# A nanobody against a carboxypeptidase regulatory-like domain

A loop phenylalanine, with a leucine beside it and strands nearby, marks this site on a carboxypeptidase regulatory-like domain-containing protein from Gammaproteobacteria. The structures and binding effects described here are computed, and experiments might show something different.

Target: MNFPVKATFAAATLMLLAGCSGVEIKGVVRDKPTGNPISSATVSVGKESTATDAMGSYTLEVSDTDQAMIVNAPGYFLYTKTIGKDTINDIDLMPRE

Starting nanobody: QVQLQESGGGLVQAGGSLRLSCTTSGRISSRAQLSWFRQAPGEEREFVGAISVSDGSTYYADSVKGRFTISRDNAKNTFYLQMNSLKTEDTAVYYCAAANPDPARPGLFLVYWGQGTQVTVSS

Predicted complex (target, then binder):
Amino acid sequence: MNFPVKATFAAATLMLLAGCSGVEIKGVVRDKPTGNPISSATVSVGKESTATDAMGSYTLEVSDTDQAMIVNAPGYFLYTKTIGKDTINDIDLMPRE
Amino acid sequence: QVQLQESGGGLVQAGGSLRLSCTTSGRISSRAQLSWFRQAPGEEREFVGAISVSDGSTYYADSVKGRFTISRDNAKNTFYLQMNSLKTEDTAVYYCAAANPDPARPGLFLVYWGQGTQVTVSS
Repeated sequence: MNFPVKATFAAATLMLLAGCSGVEIKGVVRDKPTGNPISSATVSVGKESTATDAMGSYTLEVSDTDQAMIVNAPGYFLYTKTIGKDTINDIDLMPRE
Repeated sequence: QVQLQESGGGLVQAGGSLRLSCTTSGRISSRAQLSWFRQAPGEEREFVGAISVSDGSTYYADSVKGRFTISRDNAKNTFYLQMNSLKTEDTAVYYCAAANPDPARPGLFLVYWGQGTQVTVSS
């Protein structure tokens, strides 16, 4: 396994990314009525944004916690939340109609 | 840029009614969402309800469903929160907000807040 070289290279890359940012938030975005995960929902705080994966999961590094969190997916009401103390933020979106 | 200004707050007895207004200036997209939030002292800002500009559909927090109604008057650039059957736990600063699509970032939104209006419900 050439993991030691790739792990060293990947660790250096991850340290550069992590060393430049503030607080990490993460969670899962779900359809409120069914509990099913929502993939490709957009999660943003200020200028930082990401999309949920196939399991509805996201991770976002936030530099300005004074900004609101916004979660958007087609066919859903826009979800807006002020960022509190919790690093895990699970989001339930309510469909329009 | 979008600016919002709340009005209509005040002191009201429990069981009473109050109507808040939020006047908007600047461009409100047909894809925008207009919302009401509230914040009691020492607590986080809490979602109250929203109206979608595109189709007028509304959505409310469970704590206010059936008592509060959001409506919009496009001609006056104003949307409203009608609060009925008020309870002392409804006492808070109420904020209106607009989430407009960000023209620079497709699929993302910018949120604009009003300054807040105090609602006090006495027993």

Numbering runs sequentially along each chain and follows no antibody scheme. Each round edits the best nanobody design so far.

## CDR1 and CDR2 around target Phe77

Round 1 changes glutamine 33 to leucine and aspartate 55 to tyrosine. Gln33 rests against target Phe77 and Leu78 and hydrogen-bonds to the Leu78 backbone, while Asp55 lies near the like-charged target Glu97. The pair is predicted to be strongly deleterious. No reliable pose emerges, perhaps because leucine cannot make that hydrogen bond.

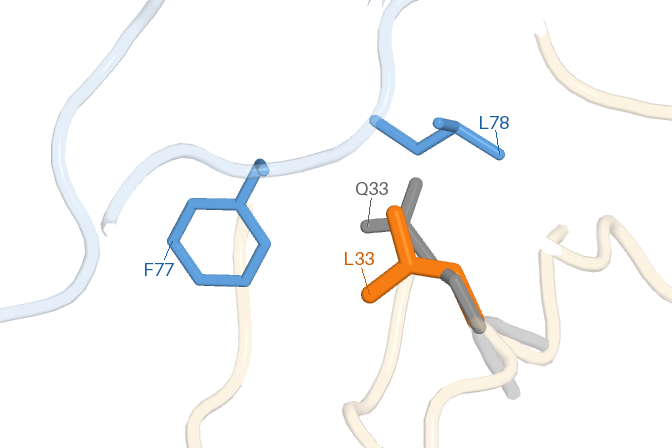
Glutamine 33 (gray) to leucine (orange), overlaid on the earlier pose, with target Phe77 and Leu78 (blue). These views use one predicted model apiece and draw its polar contacts as dashes; the description keeps to bonds found in a majority of the models.

Round 2 changes aspartate 55 to serine, serine 57 to glutamate and tyrosine 59 to arginine. Asp55 neighbours target Glu97, Ser57 grazes target Phe77 and Arg96, and Tyr59 covers target Phe77 and Met94. The variant is predicted to bind more weakly. Glu57 and Arg59 both meet Phe77, but position 59 loses Met94 and binder Gln33 loses Phe77. Charged side chains may suit this nonpolar patch poorly.

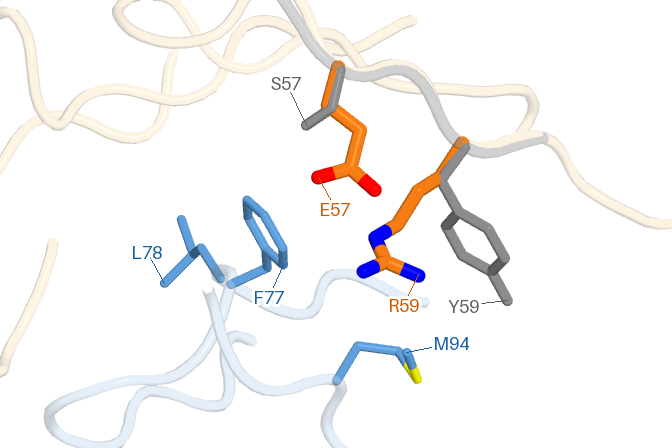
Tyrosine 59 to arginine and serine 57 to glutamate, with the old binder overlaid on the new pose, beside target Phe77, Leu78 and Met94.

## CDR3 on the strands

Round 3 takes phenylalanine 109, which lies against target Ile70, Asn72 and Leu78, to tryptophan. This is expected to reduce affinity. The indole keeps Ile70 and Leu78 but loses Asn72, and binder Arg105 and Gly107 lose their hydrogen bonds to the target. In this setting, the larger ring seems to displace the loop.

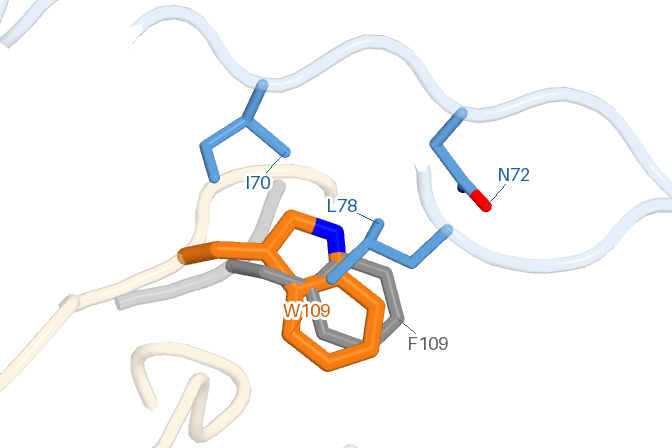
Phenylalanine 109 to tryptophan, with target Ile70, Asn72 and Leu78.

Round 4 combines asparagine 100 to glutamine, phenylalanine 109 to tyrosine and leucine 110 to proline. Of the three, only Phe109 steadily touches the target. Predicted binding is much weaker, and the binder cannot be placed with confidence. Proline may distort CDR3, though its effect is not isolated.

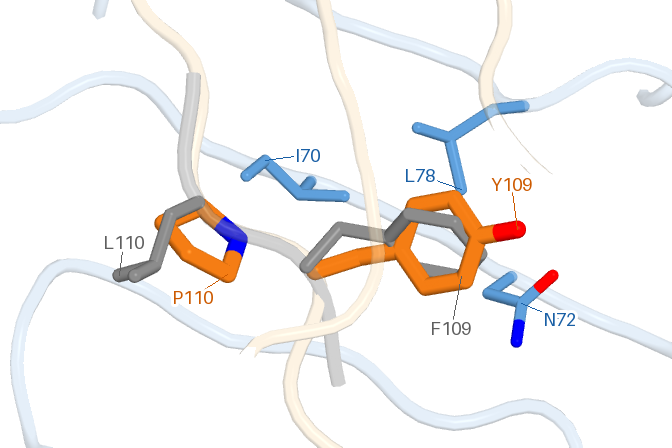
Phenylalanine 109 to tyrosine and leucine 110 to proline, overlaid on the earlier pose, with target Ile70, Asn72 and Leu78.

## The target's loops and their backbone

In round 5, glutamine 33 goes to phenylalanine, serine 52 to asparagine and tyrosine 59 to phenylalanine. All three border target Phe77, Ser52 only lightly. The combination is expected to reduce affinity sharply. There is no dependable pose to inspect, but the Gln33 amide is again missing.

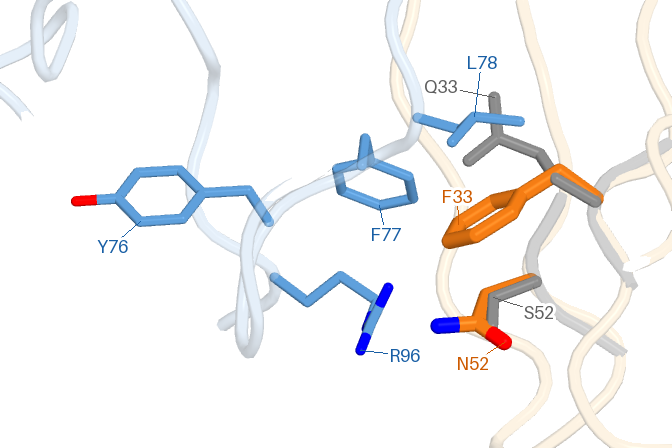
Glutamine 33 to phenylalanine and serine 52 to asparagine, overlaid on the earlier pose, with target Tyr76, Phe77, Leu78 and Arg96.

Round 6 changes arginine 105, hydrogen-bonded to the backbone of target Gly46, to lysine. The edit is predicted to be neutral and is not kept. Lysine only brushes target Lys47, and other contacts shift, so the arginine's bond appears dispensable.

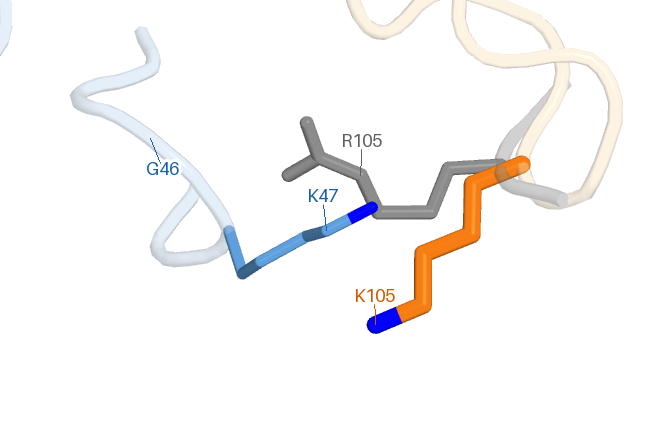
Arginine 105 to lysine, with target Gly46 and Lys47.

Round 7 pairs glutamine 33 to leucine with aspartate 55 to glycine, replacing the partner of target Leu78 and the charge near target Glu97. This variant is predicted to bind far more weakly and has no trustworthy pose. Leu33, shared with round 1, is the natural suspect.

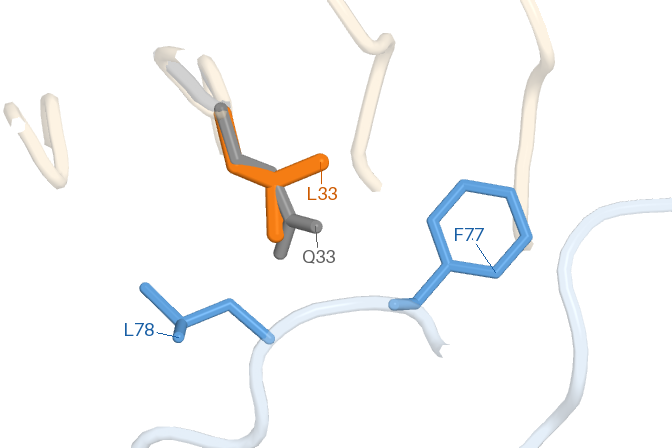
Glutamine 33 to leucine, overlaid on the earlier pose, with target Phe77 and Leu78.

Round 8 changes only glutamine 33, against target Phe77 and Leu78, to valine. The edit is predicted to be strongly deleterious, again leaving the pose uncertain. Valine, leucine and phenylalanine all lack a hydrogen-bonding side chain, which suggests that the bond to the Leu78 backbone anchors the binder.

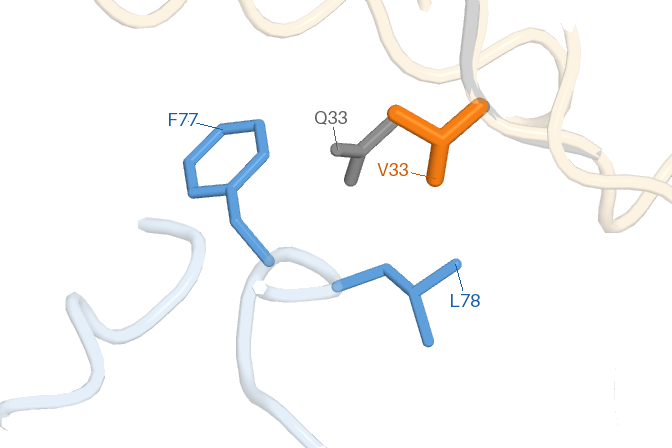
Glutamine 33 to valine, overlaid on the earlier pose, with target Phe77 and Leu78.

Round 9 takes threonine 58, at the fringe of target Phe77, to phenylalanine. Predicted affinity is essentially unchanged, and threonine stays. The ring also only skims Phe77, so it probably buries little extra surface.

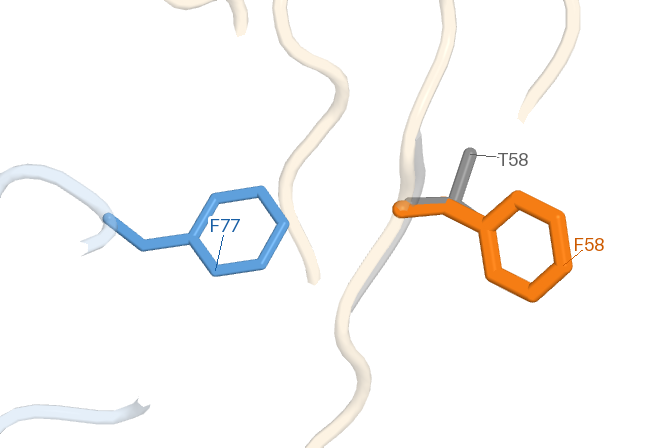
Threonine 58 to phenylalanine, with target Phe77.

## The nonpolar surface from target Ile70 to Met94

Round 10 changes isoleucine 28 to threonine, serine 30 to glycine and phenylalanine 109 to tyrosine. The two CDR1 residues make no lasting contact, whereas Phe109 meets target Ile70, Asn72 and Leu78. The set is predicted to be deleterious. Tyr109 loses Asn72 and binder Gln33 slips off target Phe77, possibly because the added hydroxyl fits poorly.

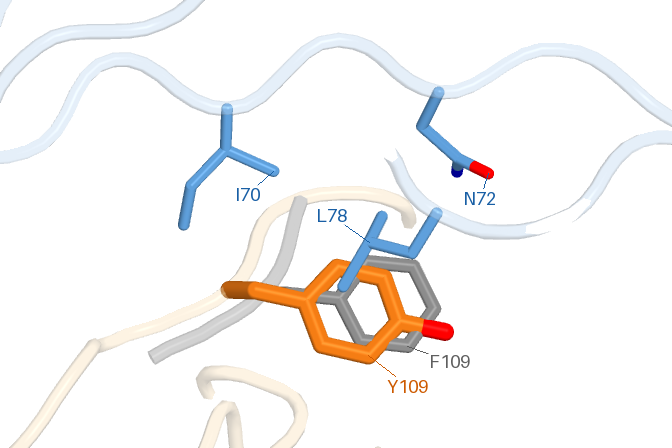
Phenylalanine 109 to tyrosine, with target Ile70, Asn72 and Leu78.

Round 11 combines alanine 99 to isoleucine, leucine 108 to tryptophan and phenylalanine 109 to tyrosine. Ala99 just reaches target Leu78, which Phe109 also contacts, and Leu108 lies on target Thr42 and Ser49. A large loss of affinity is expected. No convincing pose results, and three enlargements together may overcrowd CDR3.

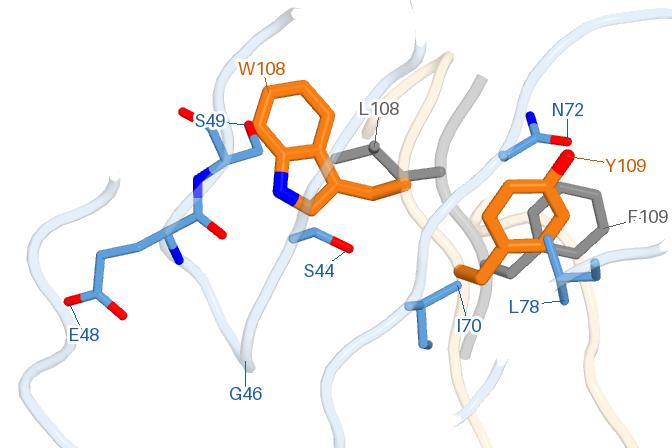
Leucine 108 to tryptophan and phenylalanine 109 to tyrosine, overlaid on the earlier pose, with target residues including Ser49, Ile70, Asn72 and Leu78.

Round 12 changes tyrosine 59, over target Phe77 and Met94, to leucine. The edit is predicted to be beneficial and gives the new best design so far. Leucine keeps both partners, so the contacts alone do not explain the gain. A smaller, wholly nonpolar side chain may fit them more comfortably.

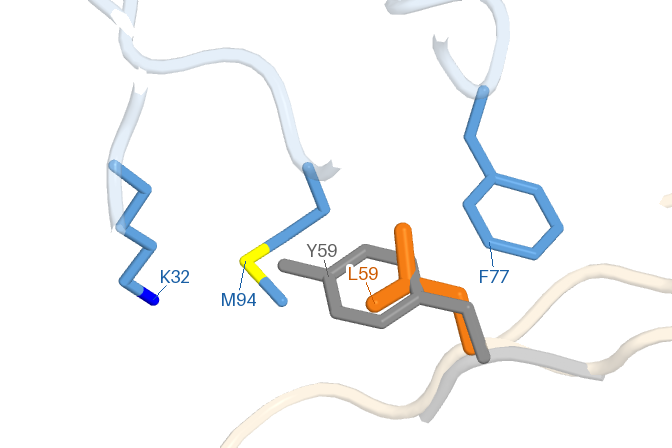
Tyrosine 59 to leucine, with target Lys32, Phe77 and Met94.

With Leu59 in place, round 13 changes asparagine 100 to glutamine and phenylalanine 109 to tryptophan. Asn100 has no regular partner, and Phe109 here touches target Asn72 and Leu78. The variant is predicted to bind more weakly. Trp109 retains both contacts and Gln100 adds none, leaving the loss unexplained.

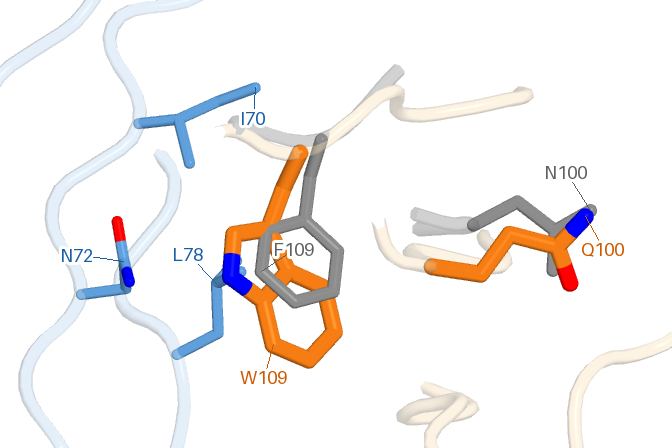
Phenylalanine 109 to tryptophan and asparagine 100 to glutamine, with target Ile70, Asn72 and Leu78.

Round 14 changes arginine 31 to serine, serine 52 to tyrosine and leucine 59 to tyrosine. Arg31 makes no stable contact, Ser52 grazes target Phe77 and Arg96, and Leu59 spans target Phe77 and Met94. Together these are expected to reduce affinity greatly. Tyr52 engages Phe77, Arg96 and the target's Leu78 backbone, but Tyr59 misses Met94. Undoing round 12 probably contributes, and the added contacts do not compensate.

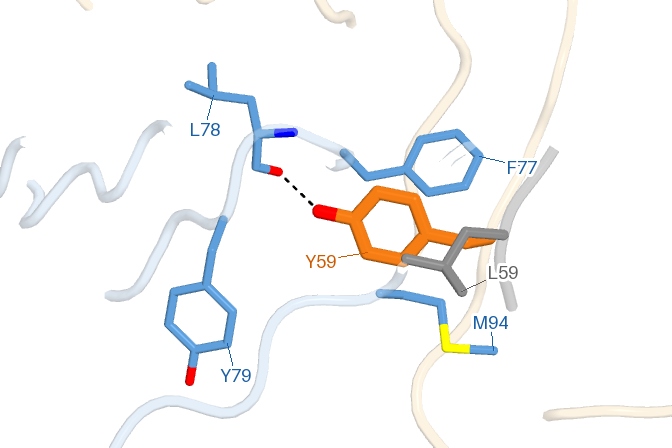
Leucine 59 to tyrosine, with target Phe77, Leu78, Tyr79 and Met94.

## CDR3 and the surroundings of target Leu78

Round 15 takes alanine 99 to leucine and leucine 110 to tyrosine. Ala99 scarcely reaches target Leu78, and Leu110 has no consistent contact. The pair is expected to enhance affinity, and both edits are carried forward. Leu99 now presses against target Leu78 and Thr80, while Tyr110 brushes target Ile70. Filling space at position 99 is a plausible reason, although the edits are not tested separately.

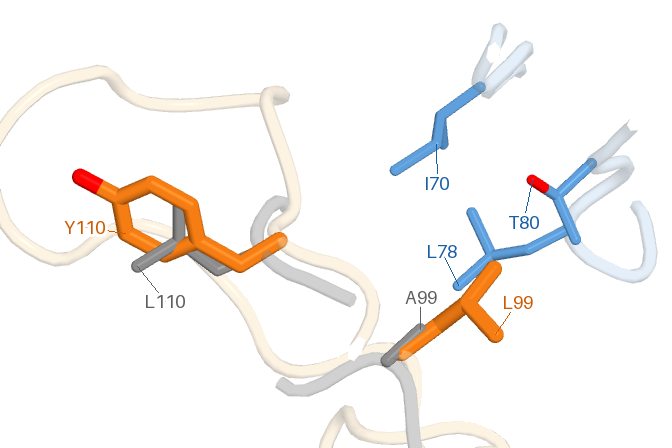
Alanine 99 to leucine and leucine 110 to tyrosine, with target Ile70, Leu78 and Thr80.

Round 16 changes alanine 104, which has no steady partner, to arginine. The prediction is neutral, and alanine is retained. Arginine finds no partner either, presumably because it faces solvent.

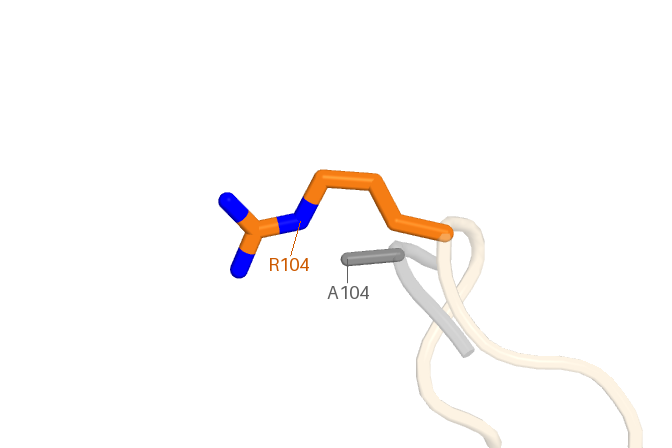
Alanine 104 to arginine, with no target residue close enough to draw.

Round 17 changes leucine 99 to serine and phenylalanine 109 to methionine. Both contact target Leu78, with Leu99 also on target Thr80 and Phe109 on target Ile70 and Asn72. The result is predicted to be strongly deleterious. Serine hardly reaches its partners and methionine loses Asn72, suggesting that the packing around Leu78 has loosened.

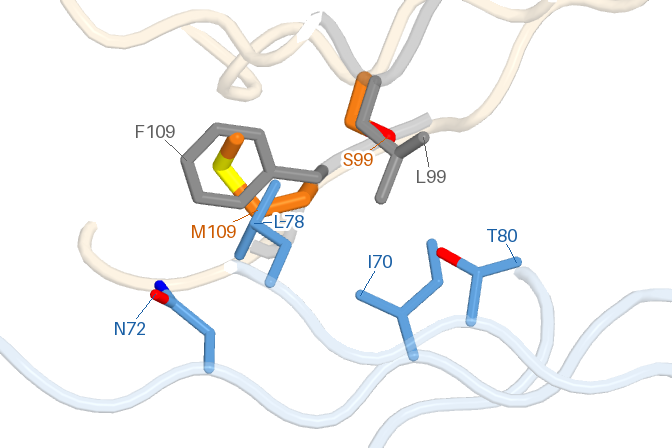
Phenylalanine 109 to methionine and leucine 99 to serine, with target Ile70, Asn72, Leu78 and Thr80.

Round 18 changes arginine 31 to asparagine, asparagine 100 to glutamine and phenylalanine 109 to tryptophan. Only Phe109 has persistent contacts, with target Ile70, Asn72 and Leu78. The variant is predicted to bind more tightly, and all three edits are kept. Trp109 holds those partners and adds target Ser44, through packing and a hydrogen bond from its own backbone. Asn31 grazes Leu78 and binder Leu108 gains target Lys47 and Glu48, though binder Gly107 loses its bond to Asn72. Two of these edits are unfavourable together in round 13, so the reversal presumably reflects Asn31, the Leu99 and Tyr110 background, or both.

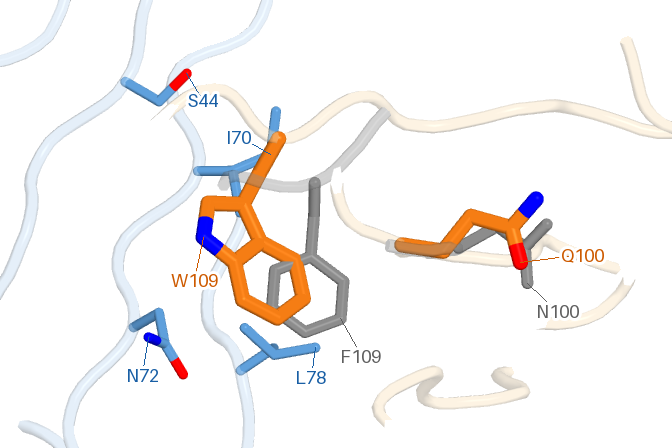
Phenylalanine 109 to tryptophan and asparagine 100 to glutamine, with target Ser44, Ile70, Asn72 and Leu78.

## The whole interface

The round 18 design is the best overall, with Asn31, Leu59, Leu99, Gln100, Trp109 and Tyr110. Its interface is confidently modelled, and it is predicted to bind far more tightly than the starting nanobody.

Final sequence: QVQLQESGGGLVQAGGSLRLSCTTSGRISSNAQLSWFRQAPGEEREFVGAISVSDGSTLYADSVKGRFTISRDNAKNTFYLQMNSLKTEDTAVYYCAALQPDPARPGLWYVYWGQGTQVTVSS

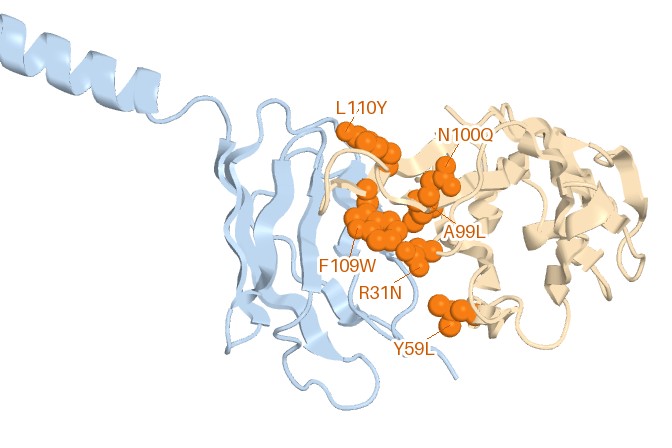
The final complex, with the target pale blue, the binder pale orange and side chains that differ from the start as orange spheres.

The predictions favor a binder that surrounds target Phe77 and Leu78 with nonpolar packing while Gln33 hydrogen-bonds to the Leu78 backbone. Leucine suits position 59, against target Phe77 and Met94. Leu99, introduced with Tyr110, covers target Leu78 and joins framework Phe37 on target Thr80. Position 109 prefers an aromatic ring against target Ile70, Asn72 and Leu78: phenylalanine in the earlier designs, tryptophan only in the final combination. Binder Asp55 ends in a salt bridge with target Arg96, although its value is never tested alone.

The predictions argue most clearly against a nonpolar residue at binder position 33. Combinations that put charges at 57 and 59, serine at 99, or tyrosine or methionine at 109 also fare poorly, and the larger side chains tried at the peripheral positions 58 and 104 bring no expected gain.